# Interface edits in a minibinder against a SufBD core domain protein

The target was a bacterial SUF system FeS cluster assembly SufBD core domain-containing protein.

Target sequence: MVLDKPGKKDLVVDFGREGEEVEVLGLVIADQPGDYYLKILVDHKIGKTFGRVMVRGIAKNGAKIQVEGMIKIVKDANGVDDFLEMRLLLLDAKSQAVAEPKLEIEANEVKASHAATVGKIDDEELFYLQSRGIKQGEAEKLIVTGFLNQVIDKIEDPIVKSKLKAVEY

Starting binder: HRKVKLKVELDKTGENEGTVNIQTEDPKKGLKVPYKLVEKDDKKYLLFLSKIRPRPNGSLDAYSAPNVLLELNDDGKSITLPVDDNN

Co-folded model of the target and the binder:
């Protein structure tokens, strides 16, 4: 799921049977002014279901992004294992980002957790690349490309993957 | 180990619960997490299921954790946390 222009996208993921595994991949590529809102709900109504949510987003040029990710586990849906990860990277001072990780867990015997990071380009990583002779602008491109590729590389559709890898940041 | 004061905005959904937006500036970053309000000994606390870690580089991290209790500062608009050095 890719959000690359201002607007809102919602995704609801359900499970159809025990033992089902779902991986949700989200990208927010916010390189223009405007509001970008991504909402993902993974709804475990059946026990012994497995989810993984990975969202990565970038914001520049005054873009404002908000990502909401929810793992919902209904009563008596035991044996669920799910993990929600959201990482948002701000590329300039004019941009804004908000991460909203949510858990609604009504079953007792489950493993559900989350991790969220909202930050800027890591100065230590940037200094490392510059110490290797890479100019700052190119070093930033490498960092952003590597950041997004951790999601892009998991995409199975080769046409979608190739299109996303051709985008410059 | 230093401490930082983080601005919070409470969006109540009930008398003692809601969503809090925990914020920094430069660039403007936010984490929105559900909270419950707890009062004890004339002090107010926010109870979370997430541990909030401001980083030295200005990032805000959150991960799931049980029963995280943070004192709401007397101004009702901020919390004070140690800066996490990757702990």
């Amino acid at each position: 799921m890719v959000l690359d222009k201002p607007g809102k996208k919602d995704l609801v993921v359900d499970f159809g049977r025990e033992g089902e595994e779902v991986e949700v991949l989200g990208l927010v590529i916010a390189d223009q002014p405007g509001d970008y809102y991504l909402k993902i709900l993974v709804d475990h109504k059946i026990g012994k279901t497995f989810g993984r949510v990975m969202v990565r987003g970038i914001a520049k040029n005054g873009a404002k992004i908000q990502v909401e990710g929810m793992i919902k586990i209904v009563k008596d849906a035991n044996g669920v294992d799910d993990f929600l990860e959201m990482r948002l990277l701000l590329l300039d001072a004019k941009s804004q980002a908000v991460a909203e990780p949510k858990l609604e867990i009504e079953a007792n015997e489950v493993k559900a957790s989350h991790a969220a990071t909202v930050g800027k380009i890591d100065d230590e990583e940037l200094f490392y690349l510059q110490s290797r002779g890479i100019k700052q602008g190119e070093a930033e491109k490498l960092i952003v490309t590597g950041f997004l590729n951790q999601v892009i590389d998991k995409i199975e559709d080769p046409i979608v993957k190739s299109k996303l890898k051709a985008v410059e940041y | 180990h230093r401490k930082v004061k983080l601005k919070v905005e409470l969006d109540k959904t009930g008398e003692n619960e809601g969503t809090v937006n925990i914020q920094t500036e430069d660039p403007k970053k936010g984490l929105k997490v559900p909270y419950k309000l707890v009062e004890k000994d004339d002090k107010k606390y926010l109870l979370f299921l997430s541990k909030i870690r401001p980083r030295p580089n200005g990032s805000l991290d959150a991960y799931s954790a049980p029963n995280v209790l943070l004192e709401l500062n007397d101004d009702g608009k901020s919390i004070t946390l140690p800066v996490d050095d990757n702990n």

All structures and outcomes here were computational predictions, and none was checked by experiment.

## 1. L31→A + N57→L

Against the target, L31→A + N57→L made for a far worse predicted binder. The binder's strand residue L31 had grazed target A99, A116 and V118, and its loop residue N57 had grazed target K120 and D122. The variant could not be docked reliably, and either edit could have been responsible.

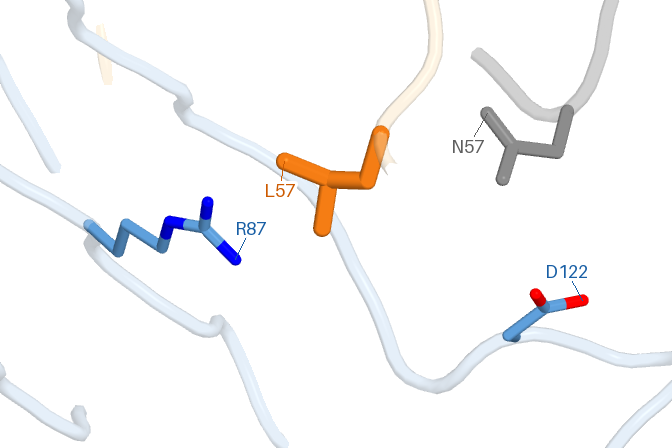
N57→L overlaid on the parent's pose near target R87 and D122, with the old side chain gray, the new one orange and target residues blue. The close-ups each come from a single predicted structure, whose polar contacts are dashed; the discussion ignores those that don't recur across predictions.

## 2. L31→D + S59→D

L31→D + S59→D made predicted binding much weaker, leaving no dependable pose. Burying a carboxylate against the nonpolar target residues near binder position 31 was plausibly costly. However, binder S59, on a strand skimming target T117 through K120, changed too.

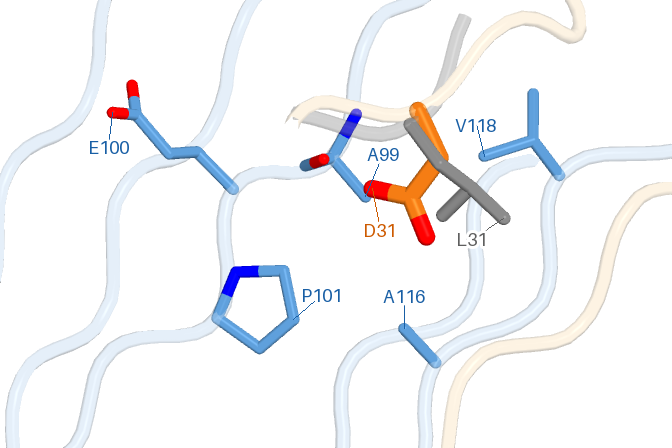
L31→D on the parent's pose, with target A99, P101, A116 and V118.

## 3. Y63→E

Modelled with the target, the Y63→E variant seemed a much weaker binder. The tyrosine had rested on target A115 from a binder strand, and with glutamate no convincing complex formed. That lone contact did not establish why.

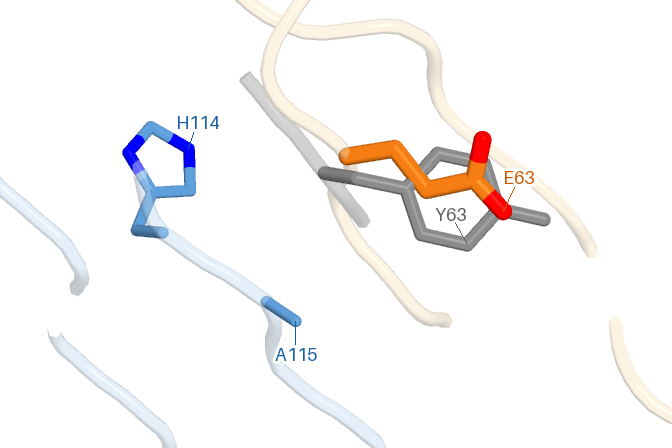
Y63→E on the parent's pose, beside target H114 and A115.

## 4. P27→G

The P27→G variant was predicted to gain affinity and became the parent. The loop proline had leaned on target L90 and A93, whereas glycine only brushed target Q96. Binder K28 gave up its packing against Q96 and gained a hydrogen bond to the backbone of target A93. A more flexible loop may have allowed that shift.

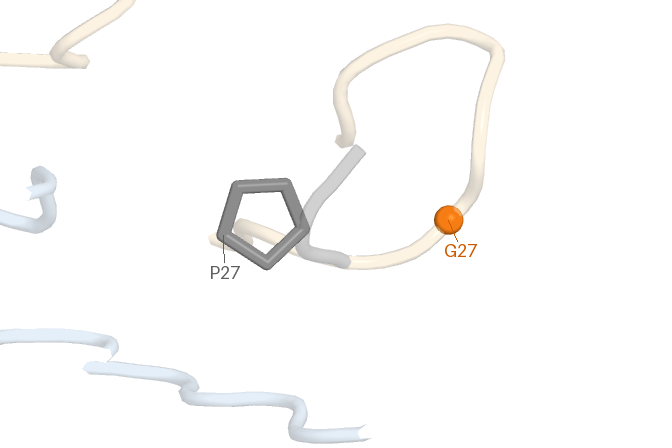
P27→G, with the previous binder overlaid on the new pose and no target residue near enough to draw.

## 5. D61→N

Per the model, binding after D61→N moved sharply downward from the parent. Binder D61, on a strand, had packed against and hydrogen-bonded to target T117, while the variant had no reliable placement. Asparagine is nearly the same size, so the charge or stronger hydrogen-bond acceptance of aspartate probably mattered.

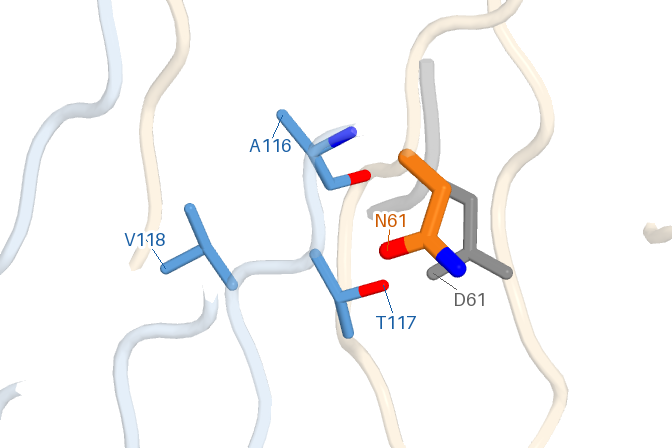
D61→N on the parent's pose, with target A116, T117 and V118.

## 6. K28→V

The K28→V variant was about level with the parent in predicted binding and was not kept. This loop position retained its backbone hydrogen bond with target A97 but traded the bond to A93 for packing against target L90 and Q96. Binder V33 and P34 also settled against target P101 and K102, respectively. The gains and loss apparently balanced.

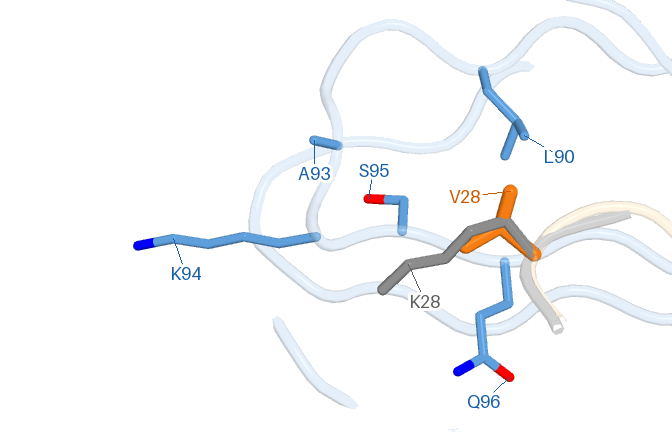
K28→V among target L90, A93 and Q96.

## 7. L31→P

L31→P made for a far worse binder in the prediction, with no credible docking. Binder L31 had lightly touched target V98, A99, A116 and V118, and both its neighbours hydrogen-bonded to the target backbone. Proline lacks an amide hydrogen and fits strands poorly, so it likely disturbed that pairing besides removing leucine's contacts.

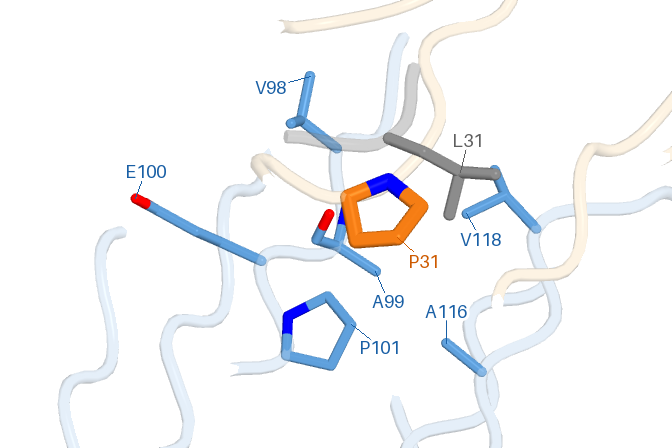
L31→P on the parent's pose, with target V98, A99, A116 and V118.

## 8. G30→L + L60→M

G30→L + L60→M made computed binding much weaker, and the pose became uncertain. Both strand positions had made backbone hydrogen bonds, G30 with target A97 and A99, and L60 with target V118. Crowding at the former glycine seemed likelier than trouble from the conservative methionine, but neither edit was tested alone.

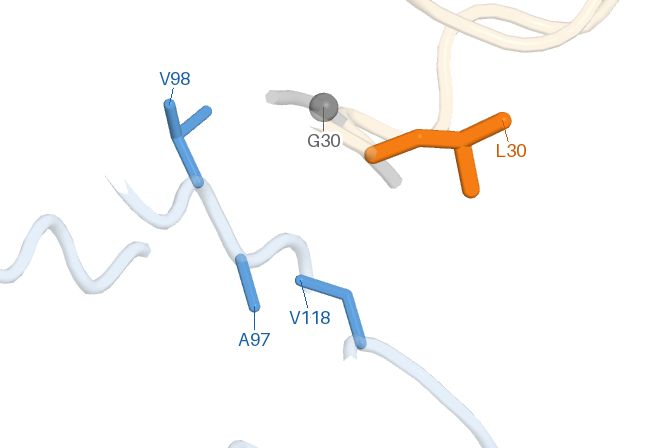
G30→L on the parent's pose, with target A97, V98 and V118.

## 9. S64→T

In the modelled complex, S64→T seemed to bind about as well as the parent, so serine stayed. Threonine preserved this strand position's hydrogen bonds to the backbone of target H114 and its packing against target S113, though it no longer packed against H114. Keeping the hydroxyl probably made the swap tolerable.

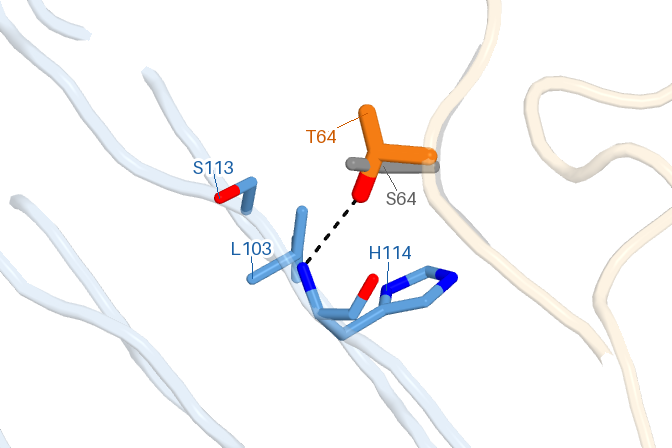
S64→T beside target L103, S113 and H114.

## 10. A62→G

The A62→G variant was predicted to lose much of its affinity and had no well-defined pose. Binder A62 had paired backbone to backbone with target A116. Glycine can make the same bond, so its flexibility may instead have loosened the strand.

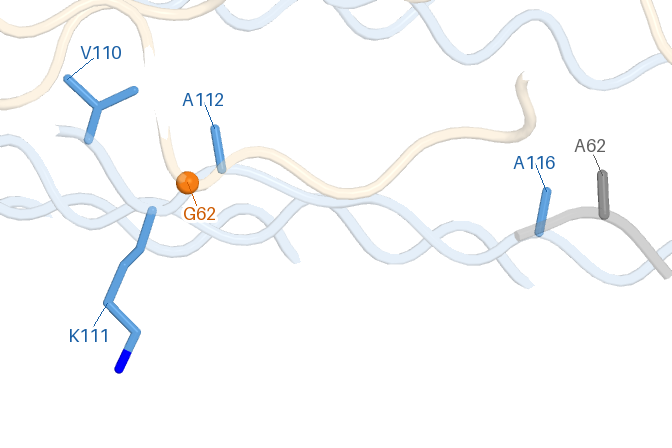
A62→G on the parent's pose, with target V110, K111, A112 and A116.

## 11. K28→R

Per the model, binding after K28→R moved neither up nor down appreciably, and lysine stayed. Arginine kept the loop's pairing with target A97, lay against target L90 and A93, and hydrogen-bonded to the target backbone at D92, A93 and S95. These added contacts brought no evident benefit.

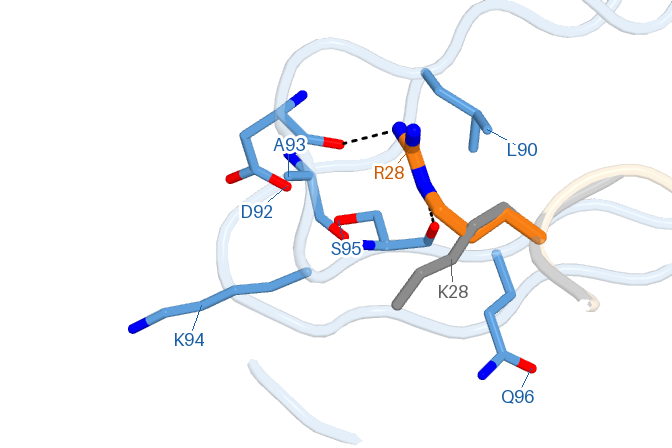
K28→R near target L90, D92, A93 and S95.

## 12. K29→E

The K29→E variant was a far weaker predicted binder than the parent and could not be placed with confidence. From its strand, binder K29 had lain against target L90, V118 and G119. Lysine's long aliphatic stem presumably suited that nonpolar patch better than a shorter acidic side chain, though the charge reversal may also have mattered.

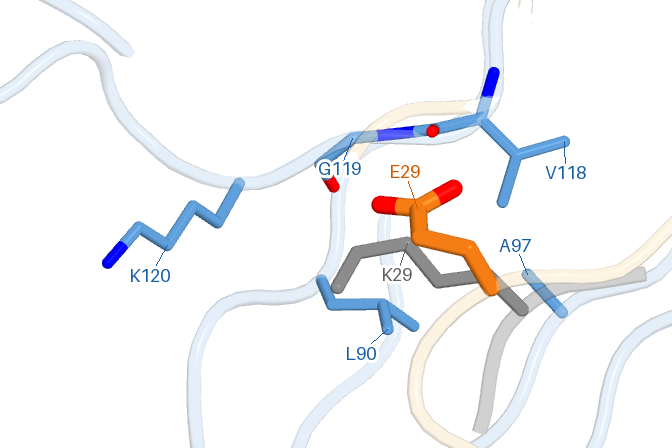
K29→E on the parent's pose, with target L90, V118, G119 and K120.

## 13. L31→R

Against the target, L31→R made for a much worse modelled binder, with no trustworthy pose. A bulky, charged residue replaced a leucine facing target alanines and valines. Together with the other variants at this position, this suggested that leucine's hydrophobic fit mattered more than its light contacts implied.

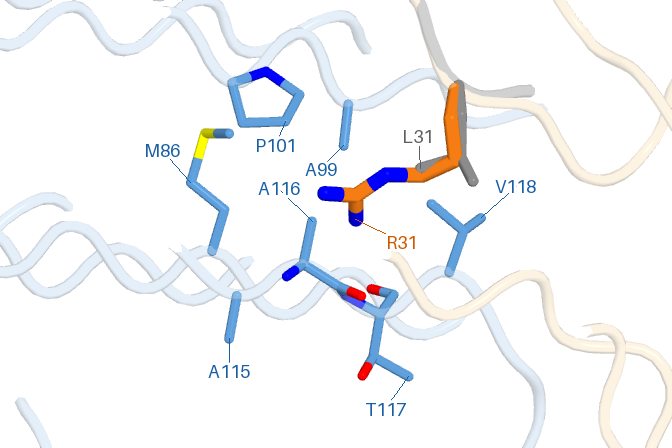
L31→R on the parent's pose, with target M86, A99, P101, A116 and V118.

## 14. Y63→E

Y63→E, now on the parent carrying G27, made predicted binding stronger and was carried forward. Tyrosine's packing against target A115 gave way to glancing contact with target H114 and A115, which did not explain the gain. The same edit had fared far worse in variant 3, and only P27→G separated the two backgrounds. The reversal could have reflected sequence context or variability in the prediction.

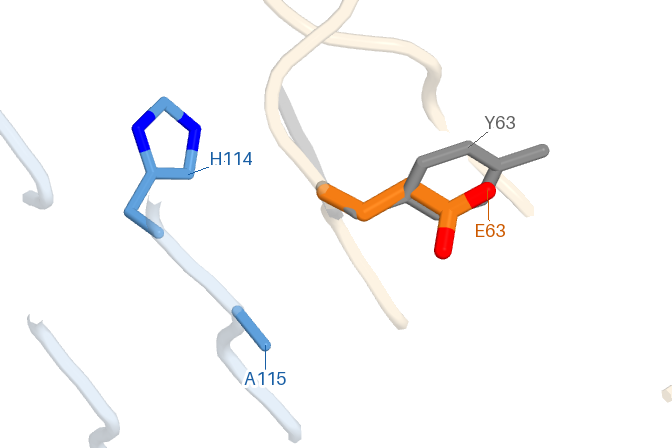
Y63→E beside target H114 and A115.

## 15. N21→L

Modelled in complex, the N21→L variant seemed a stronger binder and became the parent. Asparagine on this binder strand had scarcely reached target V98, whereas leucine packed against it, and binder K32 stopped doing so. A nonpolar side chain was probably the better partner for valine.

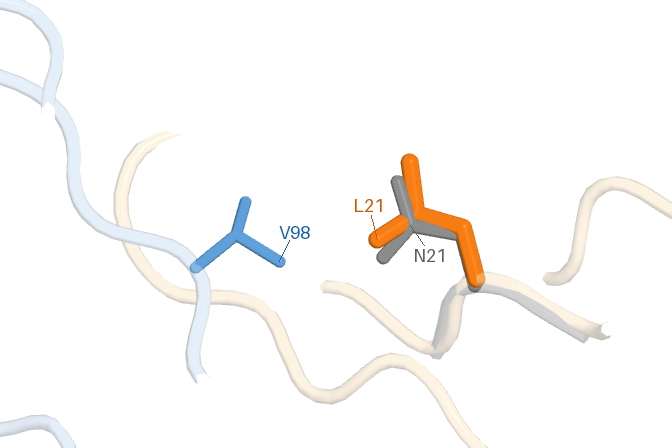
N21→L next to target V98.

## 16. F48→T + L49→D

The F48→T + L49→D variant was predicted to gain affinity, and both edits were kept. Binder strand position 48 had no consistent target contact before or after. In the adjoining loop, L49 had brushed target H114, and D49 brushed both target L103 and H114. Binder K32 also regained its packing against target V98. That may have helped, but neither edit could be credited separately.

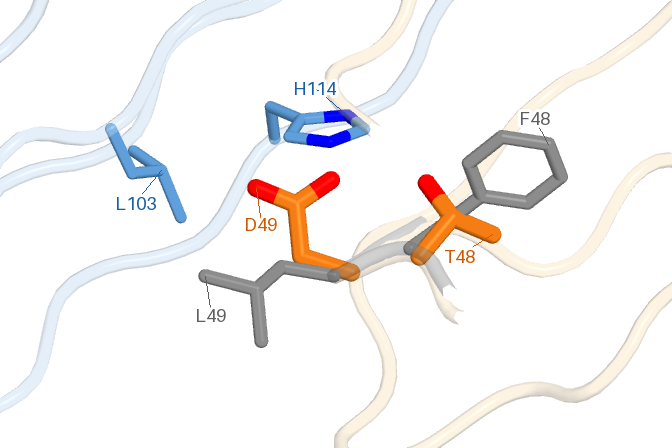
F48→T + L49→D with target L103 and H114.

## The best design

Variant 16 was the best overall, carrying N21→L + P27→G + F48→T + L49→D + Y63→E. It was predicted to bind far better than the start, with a confidently modelled interface.

Final binder: HRKVKLKVELDKTGENEGTVLIQTEDGKKGLKVPYKLVEKDDKKYLLTDSKIRPRPNGSLDAESAPNVLLELNDDGKSITLPVDDNN

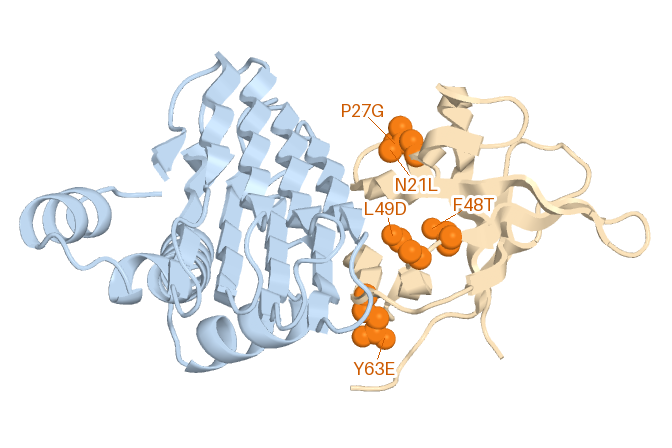
The final complex, with the target pale blue, the binder pale orange and side chains that differ from the start as orange spheres.

## What this target wants from a binder

The predictions favored backbone pairing along two target strands. Binder K28, G30 and K32 paired with target A97 and A99, while binder L60, A62 and S64 paired with target V118, A116 and H114.

Among binder side chains, they favored leucine at 21 against target V98, leucine at 31, and lysine at 29 across target L90 and V118. Polar contacts came from binder D61 to target T117 and from the hydroxyls of binder S50 and S64 to target H114. Binder position 64 also accepted threonine, and 28 accepted valine or arginine. Glycine was preferred at 27, E63 was favored only alongside it, and T48 and D49 were favored as a pair.

The predictions argued against proline or charge at binder position 31, glutamate at 29, asparagine at 61, glycine at 62 and, less certainly, bulk at 30.